The starting design is a 64-residue minibinder whose three helices lie against a largely helical face of its target, peptidyl-tRNA hydrolase from Candidatus Marsarchaeota. All structures and binding effects here are computed rather than measured, and may be mistaken.

Target: MDTDYKQVIVVRKDLKLGCGKIAAQVAHASLGSYLECLKLKPEWVTRWKEKGWKKVVTRVLSESEIPPLIEQSKKLNVPFFIVYDAGLTQIPPNTLTCVGFGPAPSDIIDKITGHLKLL

Starting design: MNIYDILEKMSIEELEEEFSGFLKDFQDFPDDDDDTDGIADAIRKVDRYIIKMFKEALEKRKKK

Predicted complex (target, then binder):
Amino acid sequence: MDTDYKQVIVVRKDLKLGCGKIAAQVAHASLGSYLECLKLKPEWVTRWKEKGWKKVVTRVLSESEIPPLIEQSKKLNVPFFIVYDAGLTQIPPNTLTCVGFGPAPSDIIDKITGHLKLL
Amino acid sequence: MNIYDILEKMSIEELEEEFSGFLKDFQDFPDDDDDTDGIADAIRKVDRYIIKMFKEALEKRKKK
């Protein structure tokens, strides 16, 4: 009986960042969430590594879609990491760009991000 | 809180353990056939950025 595990990164596509900047922000979110999860849910990290490091990248089209995800993640005890940008272009400093969730069991993390479209 | 603050709180032993574990499971994909769309290529490079961040953190700790 195999439980599937994944990490889900949520990107703000409305910011229209270039592909290279998206990759850097996703990397920060992935590593930050991984390290938070290593502290709080090390068994999930171990299982995720055994299952092949699955990462799913999704998107939202508004900052307002992020707080409900965070609240649901807190409710379900899924570690997360919020990435802020330093204002690379015309974006104000400390702009939220993406959030990493998990890794976590897929059935749990889908309750947080399963409705989101892929990037 | 930013990722570099988290890495700085880790001991060198913790950094080495996690980096070593990450490298064991890392699959490096060739980037020469990833030109179908720019976003897919960028996502495939995420693990390379993570390796770079670990290497930078370890390098800072080994400069004494």

The binder's first helix rests on target His28, Leu31, Leu35 and Phe81. Its second makes polar contacts with target Tyr34, Lys49 and Trp53. Its third runs along target Ala23, Val26, Ala27 and Leu31 and forms a salt bridge with Lys55. Each design below makes replacements in the binder and is compared with the working design, the best so far.

A colleague expects glycine 21 to aspartate to weaken binding. Does the prediction agree?

Result: No, predicted binding is far stronger. In the second helix, Gly21 only grazes target Trp53. Aspartate rests against that ring and forms a salt bridge with target Lys49, so a well-placed negative charge probably explains the gain. This becomes the working design.

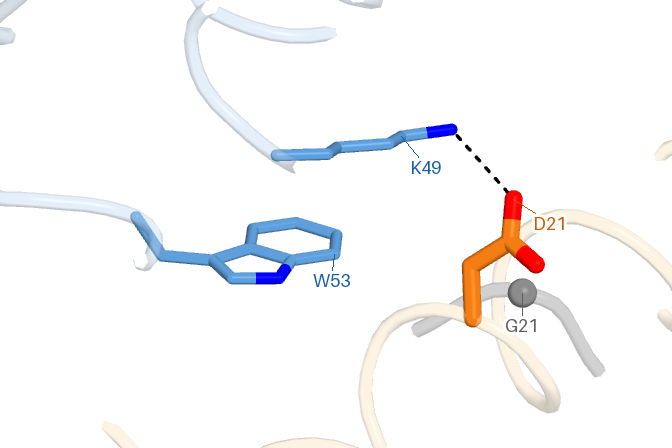
Glycine 21 to aspartate, with the old residue gray, the new orange, and target Lys49 and Trp53 blue. Here and below, any dashes link polar atoms that lie close in one sampled model; some don't hold up in repeat predictions, and the text doesn't count them.

What is the outcome of glutamate 18 to valine with tyrosine 49 to leucine?

Result: A large predicted reduction. The binder can no longer be placed reliably. Its Glu18 hydrogen-bonds to target Tyr34 and pairs with Lys49, neither of which valine can do. Its Tyr49 covers target Ala23, Ala24 and Ala27, so either replacement could be responsible.

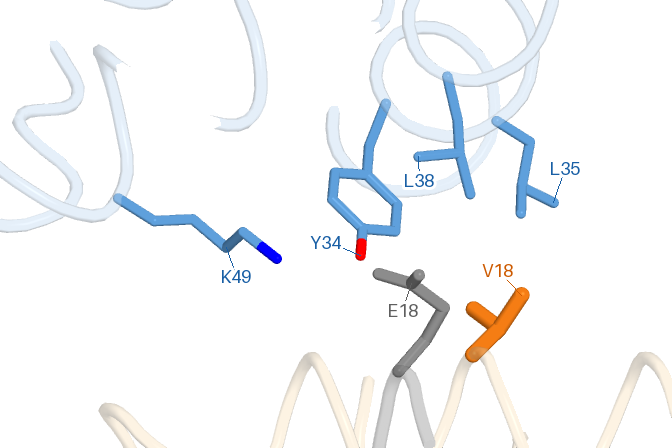
Glutamate 18 to valine, near target Tyr34, Leu38 and Lys49.

Imagine changing only isoleucine 39 to glutamate. How would affinity compare?

Result: Predicted affinity is lower. Ile39, early in the third helix, touches target Leu119, while glutamate finds no lasting partner here. Other binder residues lose target Cys19, Ala23 and Val57, suggesting that the helix sits differently.

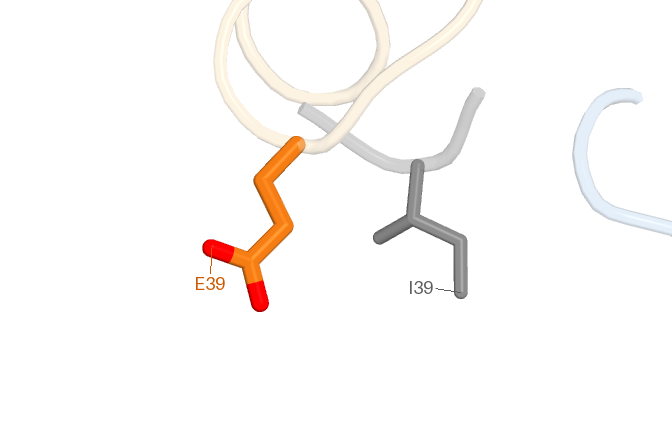
Isoleucine 39 to glutamate, with the old binder overlaid on the new pose and no target residue near enough to draw.

Would tyrosine 49 to phenylalanine with isoleucine 50 to valine bind more poorly, as the colleague suspects?

Result: Yes, modelled binding is weaker. Both side chains keep their partners: target Ala23, Ala24 and Ala27 for position 49, and Ala27 and Leu31 for position 50. The contacts leave the loss unexplained.

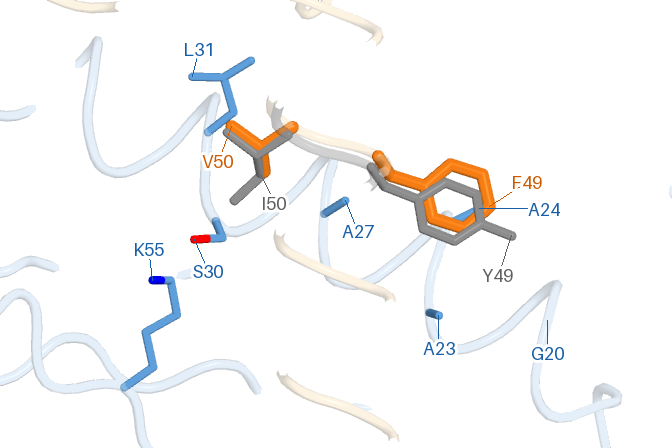
Tyrosine 49 to phenylalanine and isoleucine 50 to valine, near target Ala23, Ala24, Ala27 and Leu31.

What follows from aspartate 37 to leucine with tyrosine 49 to tryptophan?

Result: A large predicted drop. No dependable binding position emerges. The binder's loop residue Asp37 only brushes target Cys19, whereas its Tyr49 lies on the target's alanines. Tryptophan may be too bulky there, though the loop replacement could also matter.

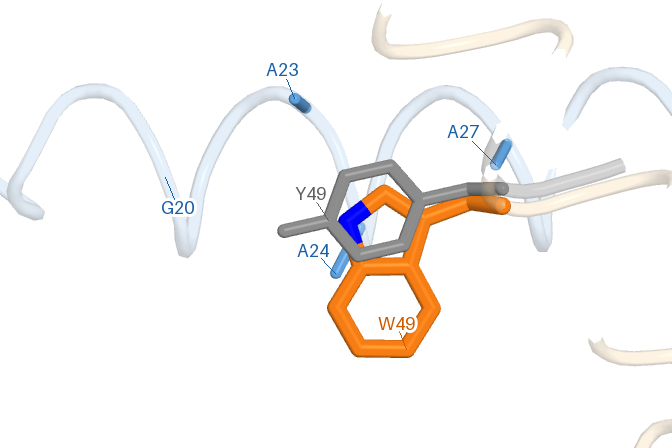
Tyrosine 49 to tryptophan, near target Ala23, Ala24 and Ala27.

Picture valine 46 to threonine with methionine 53 to leucine. Where would affinity stand?

Result: It is predicted to fall. In the third helix, the more polar threonine keeps target Val26 and Ala27 but loses Ala23 and Lys55. Leucine keeps target Leu31 but lacks methionine's reach to Ala27 and His28. Binder Leu7 also leaves target Leu35, so thinner packing is a plausible cause.

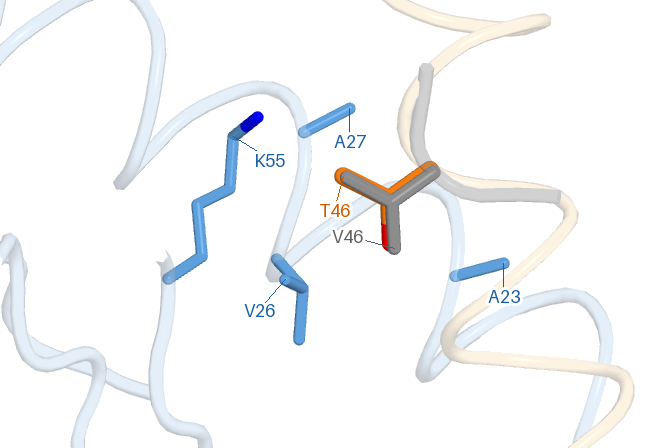
Valine 46 to threonine, near target Ala23, Val26, Ala27 and Lys55.

Is the colleague right to expect weaker binding from methionine 10 to leucine with valine 46 to alanine?

Result: Yes, predicted binding is far weaker. Met10, in a binder loop, rests on target Leu35, which leucine hardly reaches. Ala46 gives up target Ala23 and Lys55, and binder Asp21 slips off target Trp53. The effects cannot be separated.

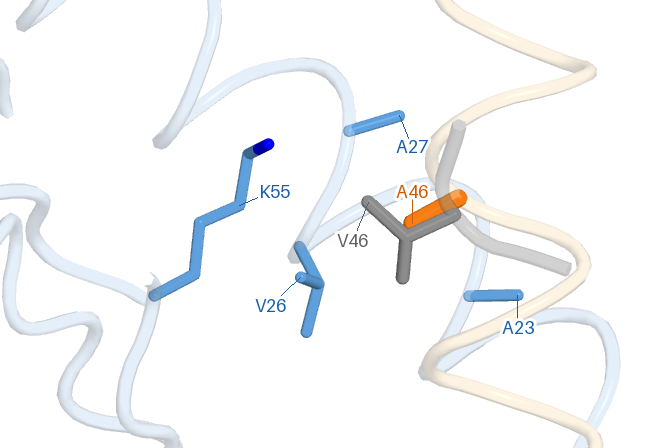
Valine 46 to alanine, near target Ala23, Val26, Ala27 and Lys55.

What is the effect of aspartate 21 to methionine with isoleucine 39 to leucine?

Result: A large predicted reduction. Leu39 adds target Cys19 and Ile22 to the Leu119 contact. Uncharged Met21 still touches target Lys49 but loses the salt bridge and Trp53, which probably outweighs that extra packing.

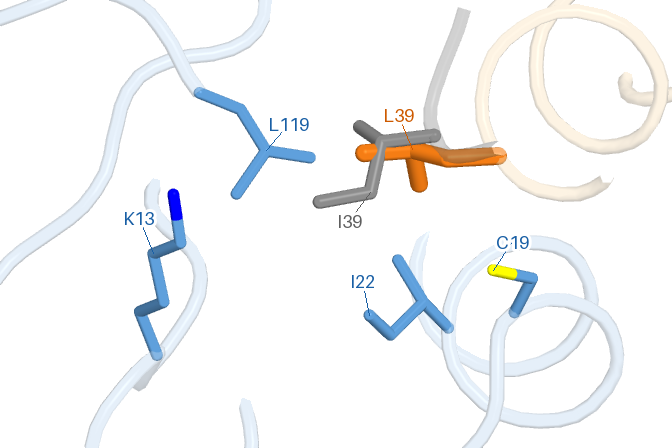
Isoleucine 39 to leucine, near target Cys19, Ile22 and Leu119.

Suppose we make glutamate 18 to aspartate with glycine 38 to alanine. How would affinity compare?

Result: Predicted affinity is far lower. The binder's placement becomes uncertain. Aspartate keeps the charge but may be too short to reach target Tyr34 and Lys49. Alanine also adds bulk where Gly38 skims target Cys19.

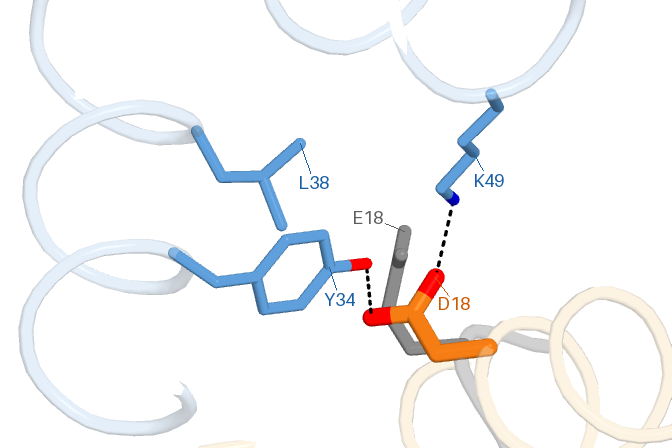
Glutamate 18 to aspartate, near target Tyr34, Leu38 and Lys49.

The colleague thinks isoleucine 3 to valine with tyrosine 49 to isoleucine binds more poorly. Is that so?

Result: No, modelled binding is stronger. In the first helix, Val3 keeps target His28, Leu31 and Phe81 and adds Gly32. Ile49 keeps target Ala23 and Ala27 but loses Ala24. These smaller side chains may seat the helices more snugly, though neither is tested alone. Both enter the working design.

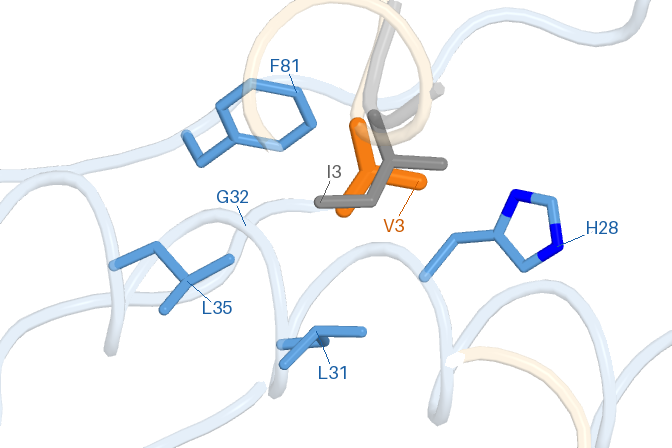
Isoleucine 3 to valine, near target His28, Leu31, Gly32 and Phe81.

What comes of aspartate 25 to asparagine with aspartate 47 to threonine?

Result: A predicted reduction. Asn25 stays against target Trp53 without aspartate's hydrogen bond, and Thr47 loses the salt bridge to target Lys55. Binder Phe29 gains target Val26, Ser30 and Lys55, but apparently cannot compensate.

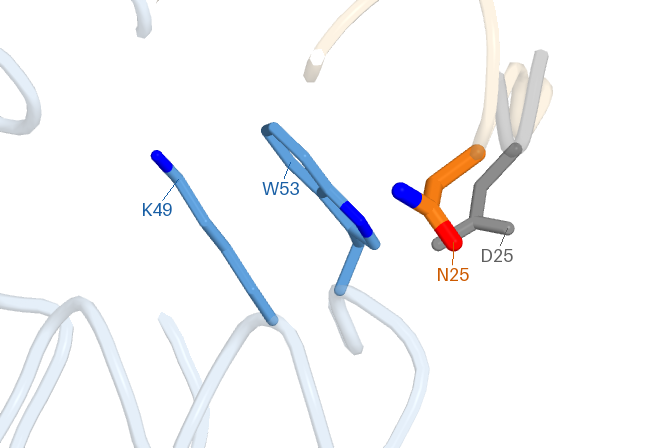
Aspartate 25 to asparagine, near target Lys49 and Trp53.

Imagine phenylalanine 54 to isoleucine alone. Where would affinity stand?

Result: It is predicted to be far lower. Late in the third helix, Phe54 lies against target Leu31, while isoleucine makes no lasting contact. This hydrophobic spot seems to need the ring's reach.

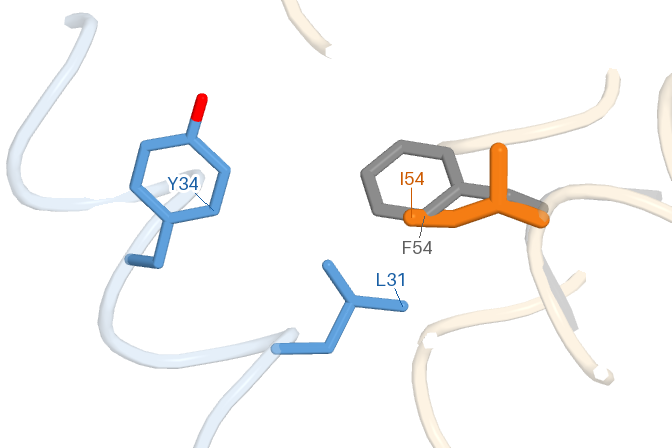
Phenylalanine 54 to isoleucine, near target Leu31 and Tyr34.

Does aspartate 25 to asparagine by itself weaken binding, as the colleague believes?

Result: No, predicted binding is comparable, and the replacement is not kept. Asn25 still touches target Trp53, but hydrogen-bonds to the Gly52 backbone instead. Charge seems dispensable here, which points to Thr47 as the problem in the earlier pair.

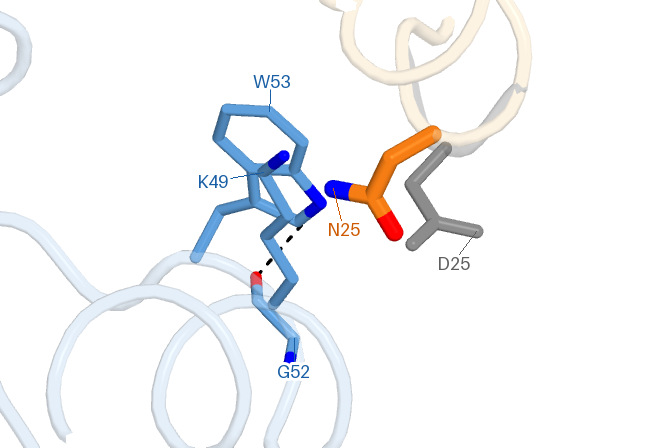
Aspartate 25 to asparagine, near target Lys49, Gly52 and Trp53.

What is the outcome of aspartate 5 to glutamate?

Result: No meaningful predicted shift. Neither side chain at this first-helix position consistently touches the target, and the charge is unchanged. Asp5 stays.

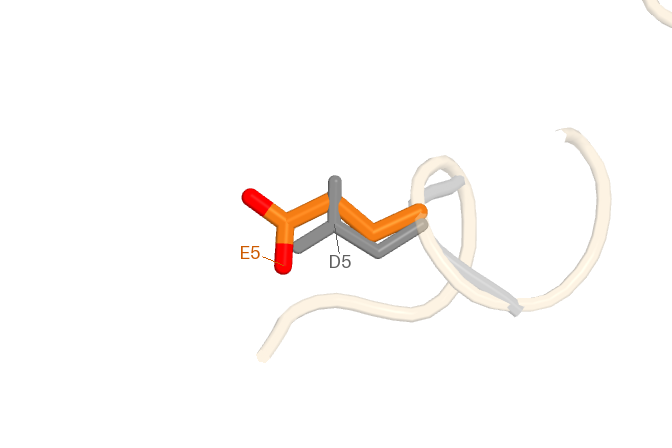
Aspartate 5 to glutamate, with no target residue near enough to draw.

Consider valine 46 to alanine with aspartate 47 to threonine. How would affinity compare?

Result: Predicted affinity is far lower. The model finds no convincing arrangement. The pair trims the side chain facing target Ala23, Val26 and Ala27 and removes the charge that meets Lys55, perhaps loosening the third helix.

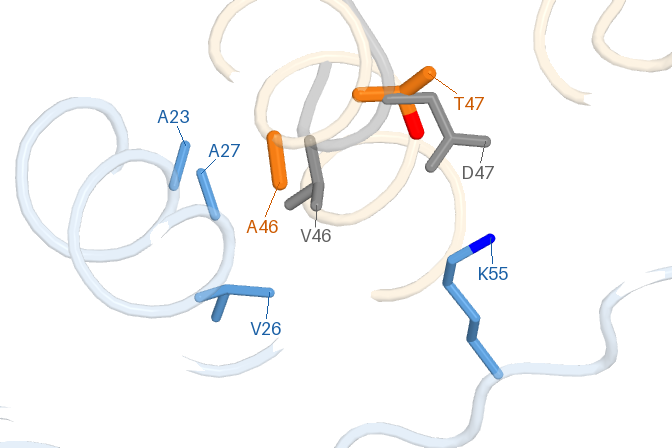
Valine 46 to alanine and aspartate 47 to threonine, near target Ala23, Val26, Ala27 and Lys55.

Would isoleucine 6 to leucine with aspartate 25 to asparagine bind more poorly, as the colleague supposes?

Result: No, modelled binding is similar, and neither is adopted. Leu6 keeps target Leu35 and Phe81 and adds Gly32 and Glu36, while Asn25 touches Trp53 without a hydrogen bond. Extra contacts need not raise predicted affinity.

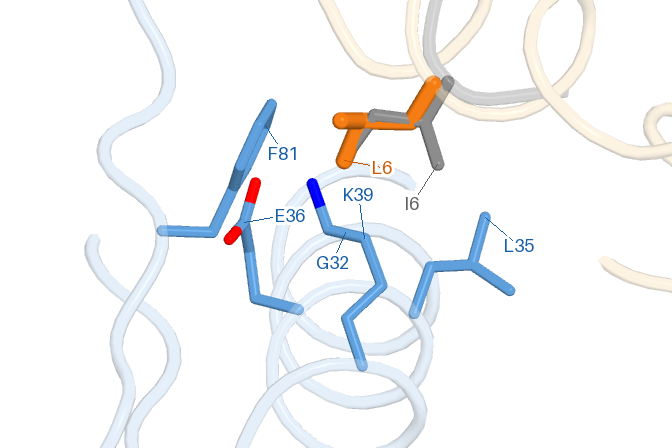
Isoleucine 6 to leucine, near target Gly32, Leu35, Glu36 and Phe81.

What follows from aspartate 25 to asparagine with aspartate 37 to threonine?

Result: Little predicted change, so the working design stands. Asn25 again bonds to the target's Gly52 backbone. Thr37 loses a faint touch on target Cys19 that seems to matter little.

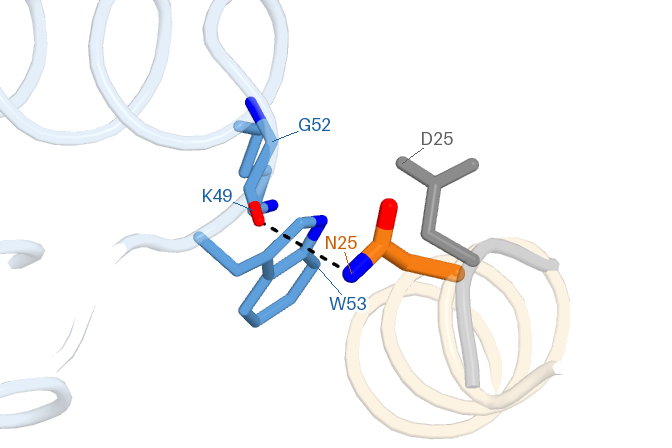
Aspartate 25 to asparagine, near target Lys49, Gly52 and Trp53.

Picture valine 3 to phenylalanine with aspartate 47 to threonine. Where would affinity stand?

Result: It is predicted to be far lower. The binder cannot be positioned with any certainty. A ring may crowd the space Val3 fills among target His28, Leu31, Gly32 and Phe81, while threonine again removes the partner of target Lys55.

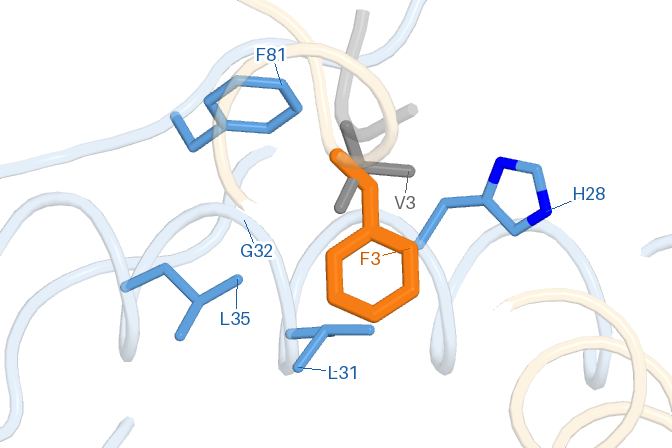
Valine 3 to phenylalanine, overlaid on the earlier design's pose, near target His28, Leu31, Gly32 and Phe81.

The colleague expects isoleucine 39 to glutamate with valine 46 to alanine to weaken binding. Does the prediction agree?

Result: No, predicted binding is stronger, and both are kept. Glu39 leaves target Leu119 for the strand residues Val56 and Val57, hydrogen-bonding to the Val57 backbone. Ala46 keeps target Val26 and Ala27 and releases Ala23, which binder Lys45 now touches. Each replacement appeared earlier in designs that fared worse. Perhaps the smaller alanine lets the helix settle where glutamate reaches the strand, though Val3 and Ile49, absent when Glu39 was first tried, may also help.

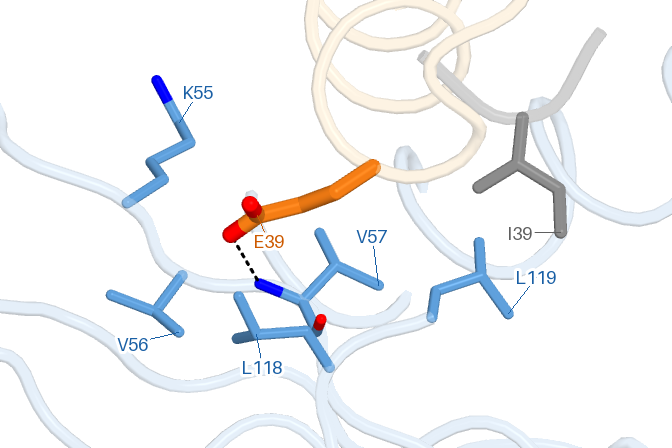
Isoleucine 39 to glutamate, with the old binder overlaid on the new pose, near target Val56, Val57 and Leu119.

This design is the best overall, predicted to bind far better than the start through a confidently modelled interface. It carries Val3, Asp21, Glu39, Ala46 and Ile49.

Final design: MNVYDILEKMSIEELEEEFSDFLKDFQDFPDDDDDTDGEADAIRKADRIIIKMFKEALEKRKKK

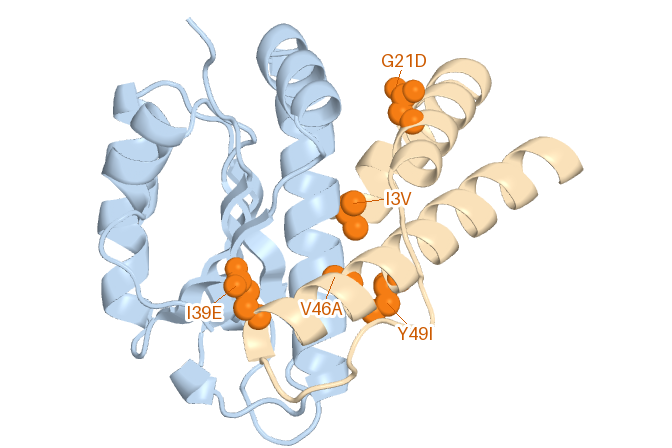
The final complex, with the target pale blue, the binder pale orange and side chains that differ from the start as orange spheres.

The predictions favor hydrophobic cover over the target's helical face. Binder Val3, Ile6, Leu7 and Met10 cover the patch around target Leu31, Leu35 and Phe81, while Ile49, Ile50, Met53 and aromatic Phe54 span target Ala23 to Leu31. Compact side chains at binder positions 3 and 49 are favored as a pair, and Ala46 only in combination with Glu39.

Around that core, the predictions favor acids: binder Glu18 and Asp21 for target Lys49, and Asp47 for target Lys55. Binder position 25 accepts aspartate or asparagine, and positions 5 and 37 tolerate the modest replacements glutamate and threonine, respectively. The predictions argue against losing those salt bridges, shortening Glu18, removing the ring at 54, or placing phenylalanine at 3 or tryptophan at 49, although most of these warnings rest on paired replacements.